Fitting a nanobody to a Sebaldella zinc ribbon protein

How does one binding surface satisfy greasy helices, charged side chains and exposed loop backbone all at once? Nonpolar groups gain from being buried, while polar groups pay for the water they lose unless they find a partner. That is the problem posed by our site, on a putative zinc ribbon domain-containing protein from Sebaldella.

Here is the target: MAEKICQSCAMTLNEEKYHGTNNDGSKNEDYCIFCFKDGDFTYEITMNEMVDKGIDFLKRFGGLNDKNREGIREILNIMYSGLKRWIE

And here is the starting nanobody: QVQLQESGGGLVQAGSSLRLACAATGSNERFNLMGWYRQAPGKQRGMVAIIFLFGSTLYADSVKGRFTISRDNAKNTVYLQMNSLKPEDTATYYCHAAILSPNPERADEFAYWGQGTQVTVSS

Structure prediction before any mutation:
Amino acid sequence: MAEKICQSCAMTLNEEKYHGTNNDGSKNEDYCIFCFKDGDFTYEITMNEMVDKGIDFLKRFGGLNDKNREGIREILNIMYSGLKRWIE
Amino acid sequence: QVQLQESGGGLVQAGSSLRLACAATGSNERFNLMGWYRQAPGKQRGMVAIIFLFGSTLYADSVKGRFTISRDNAKNTVYLQMNSLKPEDTATYYCHAAILSPNPERADEFAYWGQGTQVTVSS
């Protein structure tokens, strides 16, 4: 586990261009550019809504059914629940 | 310029094994999700197996116990070990990689597909 990850969505942050930005334009060290710009989160949602969006993303590609939906939800809950944004 | 390159498909007899590989190039980022989907003629594309960045997996019921997905994050590569192949597994297999984004307006910009590799299982 040497990878630095966005504390909102778990995207890796290996390249400088994917870091979010603080209010003063400097690079944010915790969040990616898709989650955090100009000192604010780009989207105001709950963790449960974040999980629902991930499930909706996976539904686009087929193969999602009632049987595996809860397994996917559990995986996403585990992935997000340890991140700084969602601990509070 | 993320590109996904599949390999390992072919024509085999029922009961055989194949190993698919898919290497991602054009990004230093690791994908939150990598996976394999398949589409047989006259069917919709369906999930076969997916693997998340930190190792959690999900399988279609039809392949559980026979297929194993794995990833090598250093090589940005996902694998599908397919054992005990059946004629019903005949399909084009597509590699999929995605960075799950909370911004729905940009979600499609970070989902990628390979060109597909044919797996044909004869009886």
């Amino acid at each position: 586990m040497a990878e630095k990850i966005c504390q909102s969505c778990a995207m890796t942050l290996n390249e400088e261009k994917y870091h979010g930005t603080n209010n003063d334009g400097s690079k944010n060290e915790d969040y990616c550019i898709f989650c955090f710009k100009d000192g604010d989160f780009t989207y105001e949602i709950t963790m449960n809504e974040m999980v629902d969006k991930g499930i909706d993303f996976l539904k686009r590609f087929g193969g999602l059914n009632d049987k595996n939906r809860e397994g996917i939800r559990e995986i996403l809950n585990i992935m997000y629940s340890g991140l700084k944004r969602w601990i509070e | 310029q993320v590109q996904l390159q599949e390999s390992g498909g072919g024509l085999v007899q029922a009961g055989s094994s194949l190993r698919l590989a898919c290497a991602a190039t054009g990004s230093n980022e690791r994908f939150n999700l990598m996976g394999w989907y398949r589409q047989a003629p006259g069917k919709q594309r369906g999930m076969v197996a997916i693997i998340f960045l930190f190792g959690s997996t999900l399988y279609a019921d039809s392949v559980k116990g026979r297929f194993t997905i794995s990833r090598d994050n250093a090589k940005n590569t996902v694998y599908l070990q397919m054992n005990s192949l059946k004629p019903e597994d005949t399909a084009t297999y597509y590699c999929h990689a995605a960075i799950l984004s909370p911004n729905p307006e940009r979600a499609d910009e970070f989902a990628y597909w390979g060109q597909g590799t044919q797996v044909t299982v004869s009886s």

All structures and binding effects here are computed predictions, not experimental findings. Numbering runs sequentially along each chain, without an antibody scheme. Each step mutates the best binder so far, which we call the reference.

We begin with S27K+E29G+I50K+L100E, which is predicted to bind more weakly than the starting design. In CDR1, binder E29 hydrogen-bonds to target T12 and the backbone of L13, N14 and E15, and glycine gives all of that up. Binder K27 and K50 only graze the target, while E100 sets a charge against target F57. Lost bonds and poorly placed charges could both contribute.

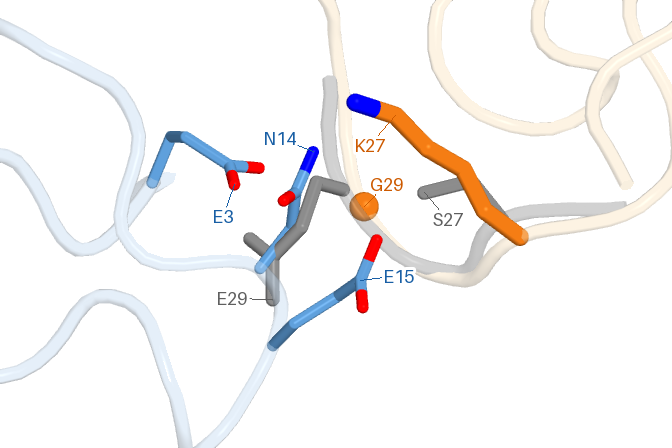
E29G and S27K near target E3, N14 and E15, with the old binder laid onto the new pose, old side chains gray, new ones orange and target residues blue. These views use one predicted model apiece and draw its polar contacts as dashes; some don't hold up in repeat predictions, and the text doesn't count them.

The predicted affinity conferred by R30H+N32D+S56R+P102E trails the reference by a wide margin. In the reference, binder R30 forms a salt bridge with target E3, binder N32 bonds to the backbone of target A10, and binder S56 and P102 rest on target I75 and C9/M50, respectively. The variant cannot be placed reliably, so we cannot say what replaces these contacts.

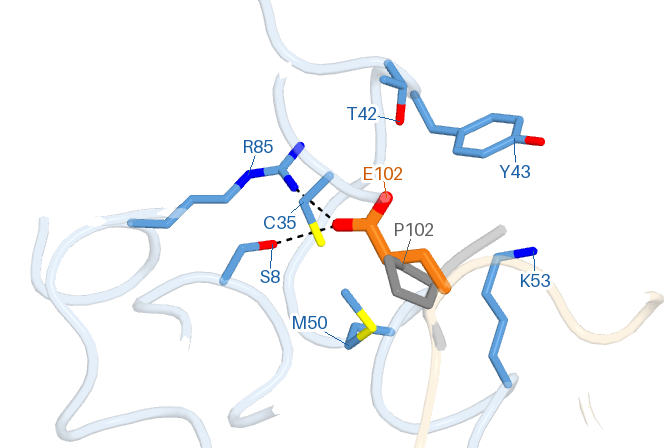
P102E with target C35, Y43, M50 and K53.

Now put F54A+L58H+L100F+A107Q in the binder: predicted to be a poorer binder than the reference. Binder H58 and F100 both reach more of the target helices. But A54 loses the contact with target I5, and Q107 loses the one with target F57. Those nonpolar losses may outweigh the additions.

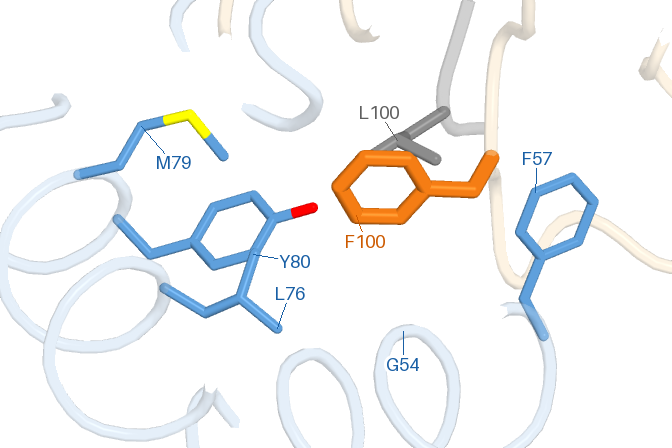
L100F among target G54, F57, L76, M79 and Y80.

The P102W variant is built from the same reference, and is modelled as neither stronger nor weaker. This CDR3 proline touches target C9 and M50, whereas tryptophan touches Y43 and M50. The larger ring seems simply to trade one nonpolar contact for another, and we keep proline.

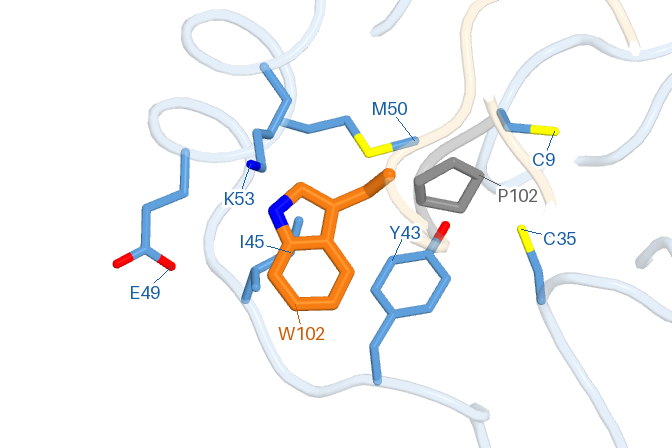
P102W beside target C9, Y43 and M50.

The R30Y variant is expected to bind on par with the reference. Tyrosine gives up the salt bridge to target E3, but the hydrogen bond from its backbone to target T12 survives. That suggests the charge pair is worth little here, perhaps because water competes for it. Arginine stays.

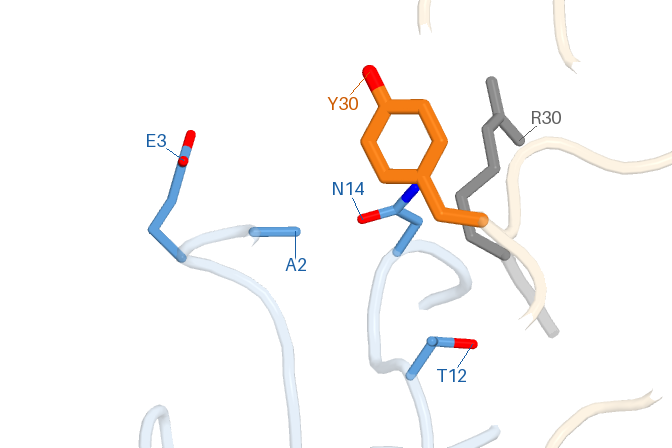
R30Y near target E3, T12 and N14.

With I50F+F54H+S56I+S101D, computed affinity falls below the reference. In CDR2, F50 newly reaches target L58 and G63, H54 meets target M79 in place of I5, and I56 adds target I78 to I75. Binder D101 merely brushes target F34. Elsewhere, binder L33 and H96 lose target L58 and F61, so the added bulk may disturb neighbouring packing.

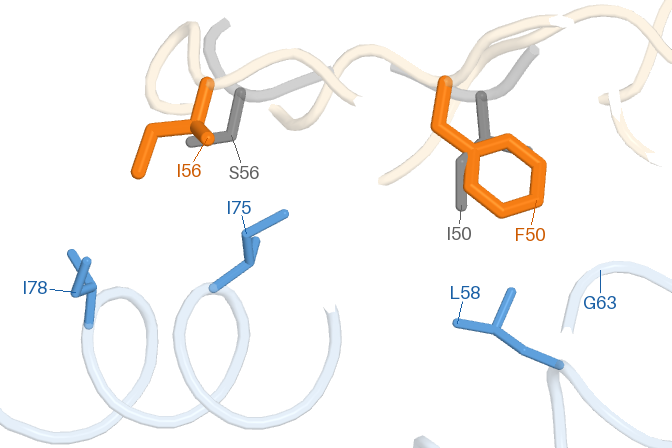
S56I and I50F with target L58, G63, I75 and I78.

Next comes L100V in the binder: predicted to be on par with the reference. Valine still lies against target F57 and also touches G54. A shorter aliphatic side chain apparently does the same job, and leucine is retained.

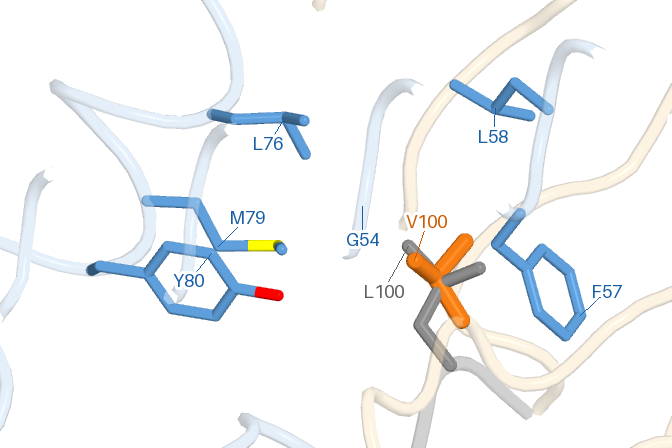
L100V beside target G54, F57 and L58.

We build S56Y+D108E from the reference, and it is predicted to be the stronger binder. Binder S56 touches only target I75, whereas tyrosine spreads across I75, I78 and M79, a nonpolar helix face well suited to a ring. Binder E108 preserves the salt bridge to target R60, and binder S27 gains a hydrogen bond to target E15. The ring is a tempting explanation, but neither mutation is tested alone. Both enter the new reference.

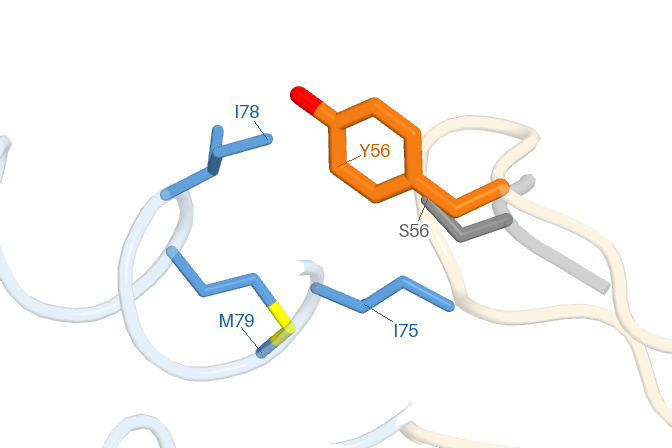
S56Y against target I75, I78 and M79.

The N32K+L53G variant is expected to bind far more weakly than this reference. Binder K32 still bonds to the backbone of target A10, but G53 loses leucine's contact with target E3. Nearby, binder F52 and Y56 lose target I75 and I78, respectively. Glycine may loosen CDR2, or lysine may be costly to bury.

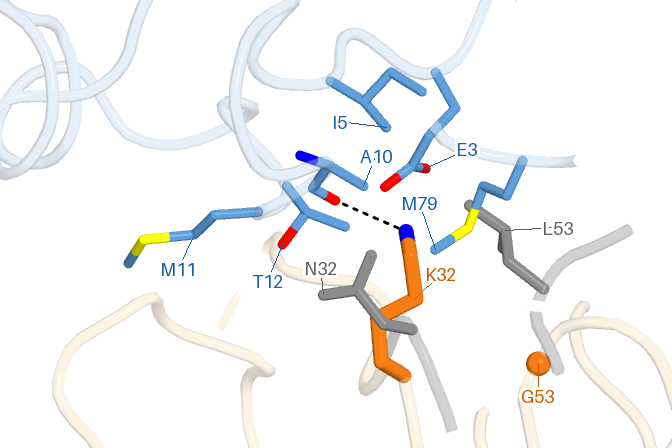
N32K and L53G near target E3, I5, A10 and T12.

The expected affinity with N32D+E108G lies far below the reference. There is no trustworthy pose, so we can only reason from the old contacts. Aspartate lacks the amide with which binder N32 can donate a hydrogen bond to the backbone of target A10, and glycine cannot form the salt bridge to target R60.

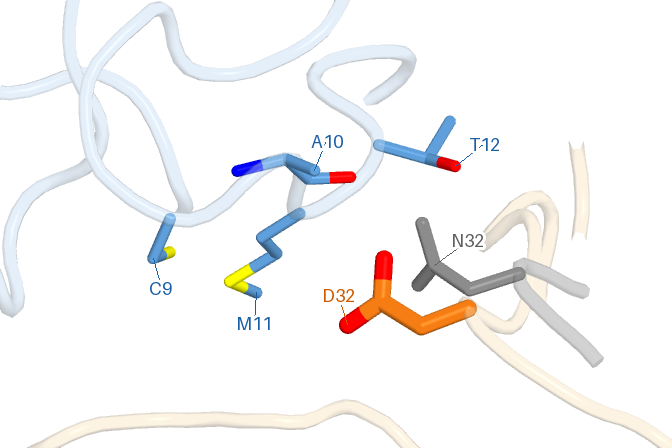
N32D beside target C9, A10, M11 and T12.

Consider E29F+L58N+I99T+P104D: modelled as a much poorer binder than the reference. Binder F29 lies on target M11 and Y18 but cannot make glutamate's hydrogen bonds. Binder N58 and T99 each touch less of the target. And where binder P104 now meets target K53 and D56, with its backbone bonded to R60, aspartate hardly makes contact. The damage may be spread over all three loops.

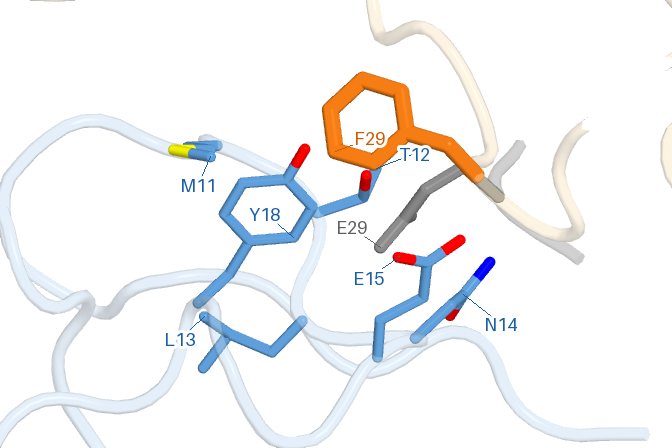
E29F with target M11, T12, N14, E15 and Y18.

The A111S variant, made from the reference, is computed to be the stronger binder. This single CDR3 mutation earns the credit, yet alanine and serine both rest on target F61, and no new hydrogen bond to the target appears. Binder M47 even loses target G63. The contacts do not explain the gain, but S111 is carried forward.

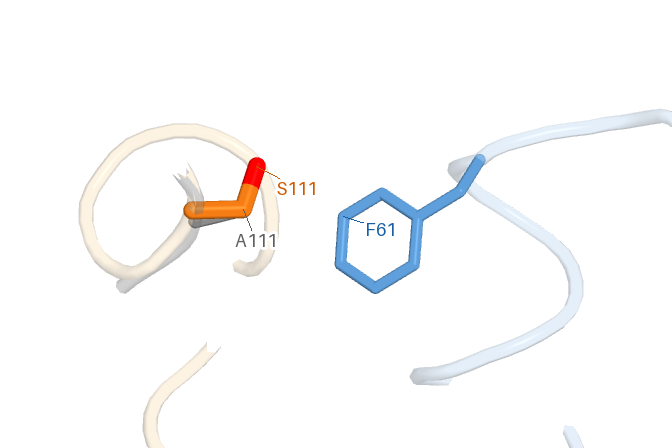
A111S next to target F61.

The L33I+Y56R+L58S+A98E variant is predicted to bind more strongly than the updated reference. Binder S58 exchanges leucine's packing on target N68, G71 and I72 for a hydrogen bond to N68, a natural partner for a hydroxyl. Binder R56 keeps only target I75, I33 keeps target L58 but leaves F57, and E98 stays on target F61. Binder Y37, in the framework, gains target G62 and G63. Better polar matching or a shift in seating may be responsible. All four mutations join the reference.

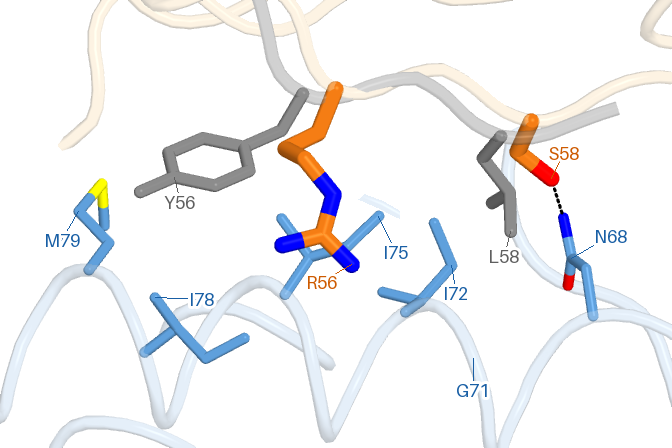
L58S and Y56R along target N68, I72, I75, I78 and M79.

The modelled affinity conferred by L53S+L100I falls far short of that reference. Binder S53 no longer reaches target E3, and I100 moves from target F57 to M79. Valine, also branched near the backbone, was tolerated earlier while staying on F57. So leaving that ring is a more plausible culprit than branching itself, although the loss at binder position 53 could matter as much.

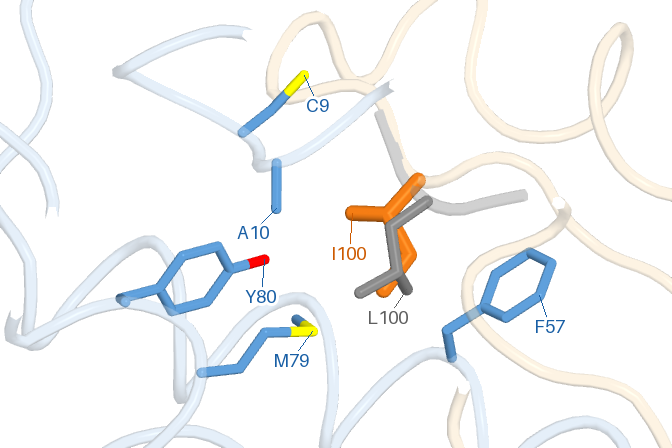
L100I with target F57, M79 and Y80.

Take I50S alone: expected to be a far poorer binder than the reference. Binder I50 only skims target L58, G63 and I72, and serine makes no lasting contact. Meanwhile binder F52 loses target I72, and binder S58 loses its bond to target N68. We can infer that isoleucine supports its CDR2 neighbours, so a residue can matter while scarcely touching the target.

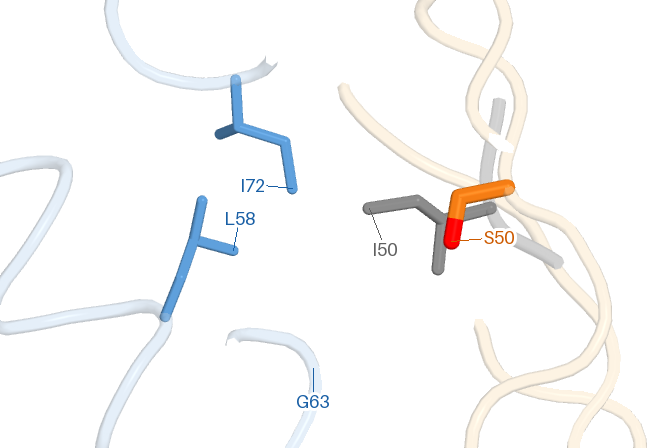
I50S near target L58, G63 and I72.

We make E29F+R56N+E98A+E105P from the reference, and it is predicted to be much the weaker binder. Binder F29 touches target E15 and Y18, again without the hydrogen bonds. Binder N56 keeps target I75, and A98 shifts from target F61 to F57. Binder P105 makes no stable contact, while nearby P102 loses target F34, C35 and Y43. Both the missing CDR1 bonds and a reshaped CDR3 are plausible causes.

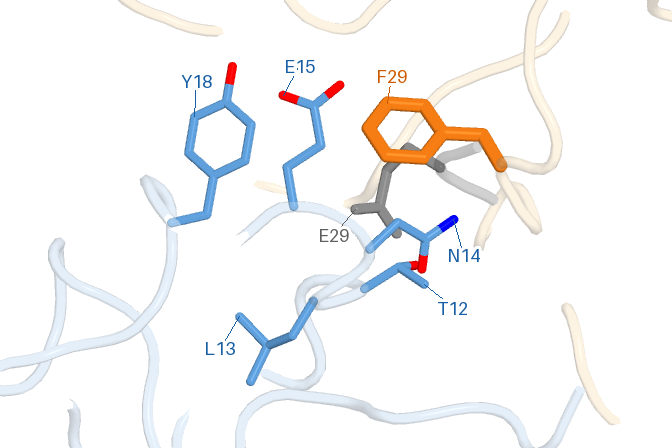
E29F beside target T12, L13, N14, E15 and Y18.

The A107P variant is expected to show weaker binding than the reference. Proline keeps target F57 and exchanges F61 for R60. Along the loop, binder P102 loses its backbone bond to target K53, and binder P104 comes off target K53 and D56. Proline's restricted backbone probably bends CDR3 away from those contacts.

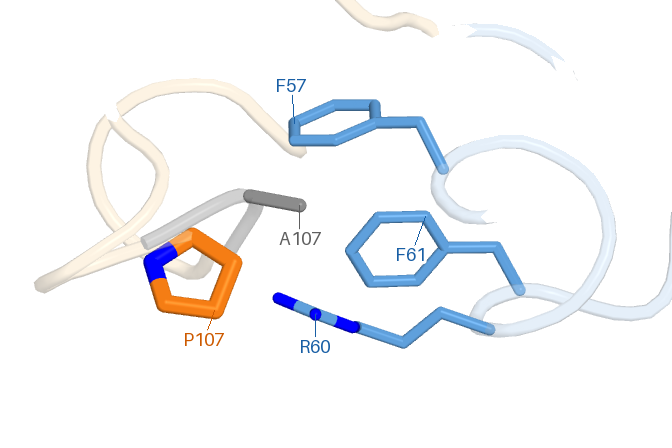
A107P among target F57, R60 and F61.

The predicted affinity of I99T+P102A+N103P+P104D trails the reference. Binder T99 keeps target M11. Binder P102 is by now nestled among target C9, F34, C35, Y43 and M50, and alanine retains just F34 and Y43. The new P103 takes over part of that surface, but D104 loses its hold and binder L100 leaves target F57. A proline one position along apparently cannot make up for the other changes.

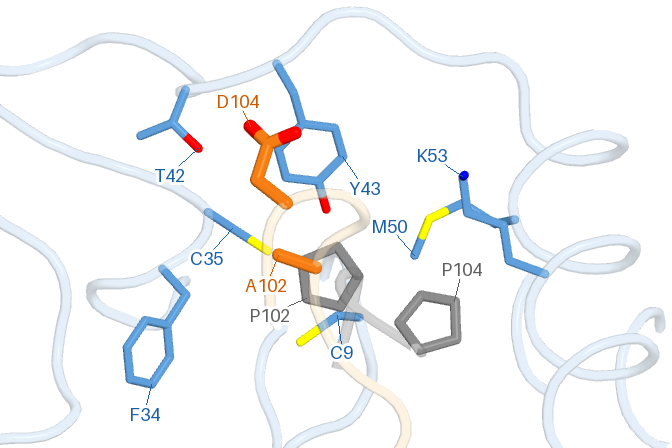
P102A and P104D with target C9, F34, C35, Y43, M50 and K53.

The best design overall therefore carries L33I+S56R+L58S+A98E+D108E+A111S relative to the start. It is predicted to bind far better than the starting nanobody, and its interface is modelled with confidence.

Here is its sequence: QVQLQESGGGLVQAGSSLRLACAATGSNERFNIMGWYRQAPGKQRGMVAIIFLFGRTSYADSVKGRFTISRDNAKNTVYLQMNSLKPEDTATYYCHAEILSPNPERAEEFSYWGQGTQVTVSS

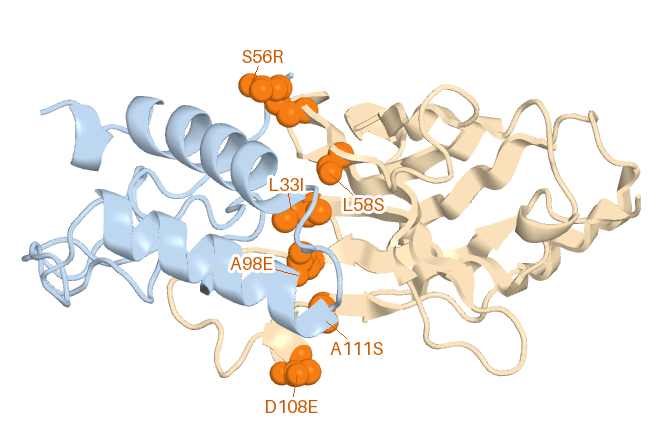
The whole final complex, with the target pale blue, the binder pale orange and side chains that differ from the start as orange spheres.

So what does this target want? Along its loop from A10 to E15, the predictions favor hydrogen-bonding partners, supplied by binder E29 and N32. Every variant replacing either fares worse, though always in company with other mutations. Binder position 30 bonds through its backbone and accepts tyrosine as well as arginine.

Around target F57 and F61, they favor close, largely nonpolar packing, with leucine or valine at binder position 100, alanine at 107, and H96 and W113 against F61. Serine is preferred to alanine at 111. Binder prolines 102 and 104 seat the CDR3 loop, and an acid at 108 pairs with target R60.

In CDR2, the predictions favor keeping binder I50 and the nonpolar run of F52, L53 and F54, with the clearest evidence for I50. Binder positions 56 and 58 can be polar in a suitable combination, with arginine lying on target I75 and serine bonding to target N68. The changes to avoid are those that strip hydrogen bonds from CDR1, shrink the nonpolar support in CDR2, or pull CDR3 off the target, as proline at 107 appears to do.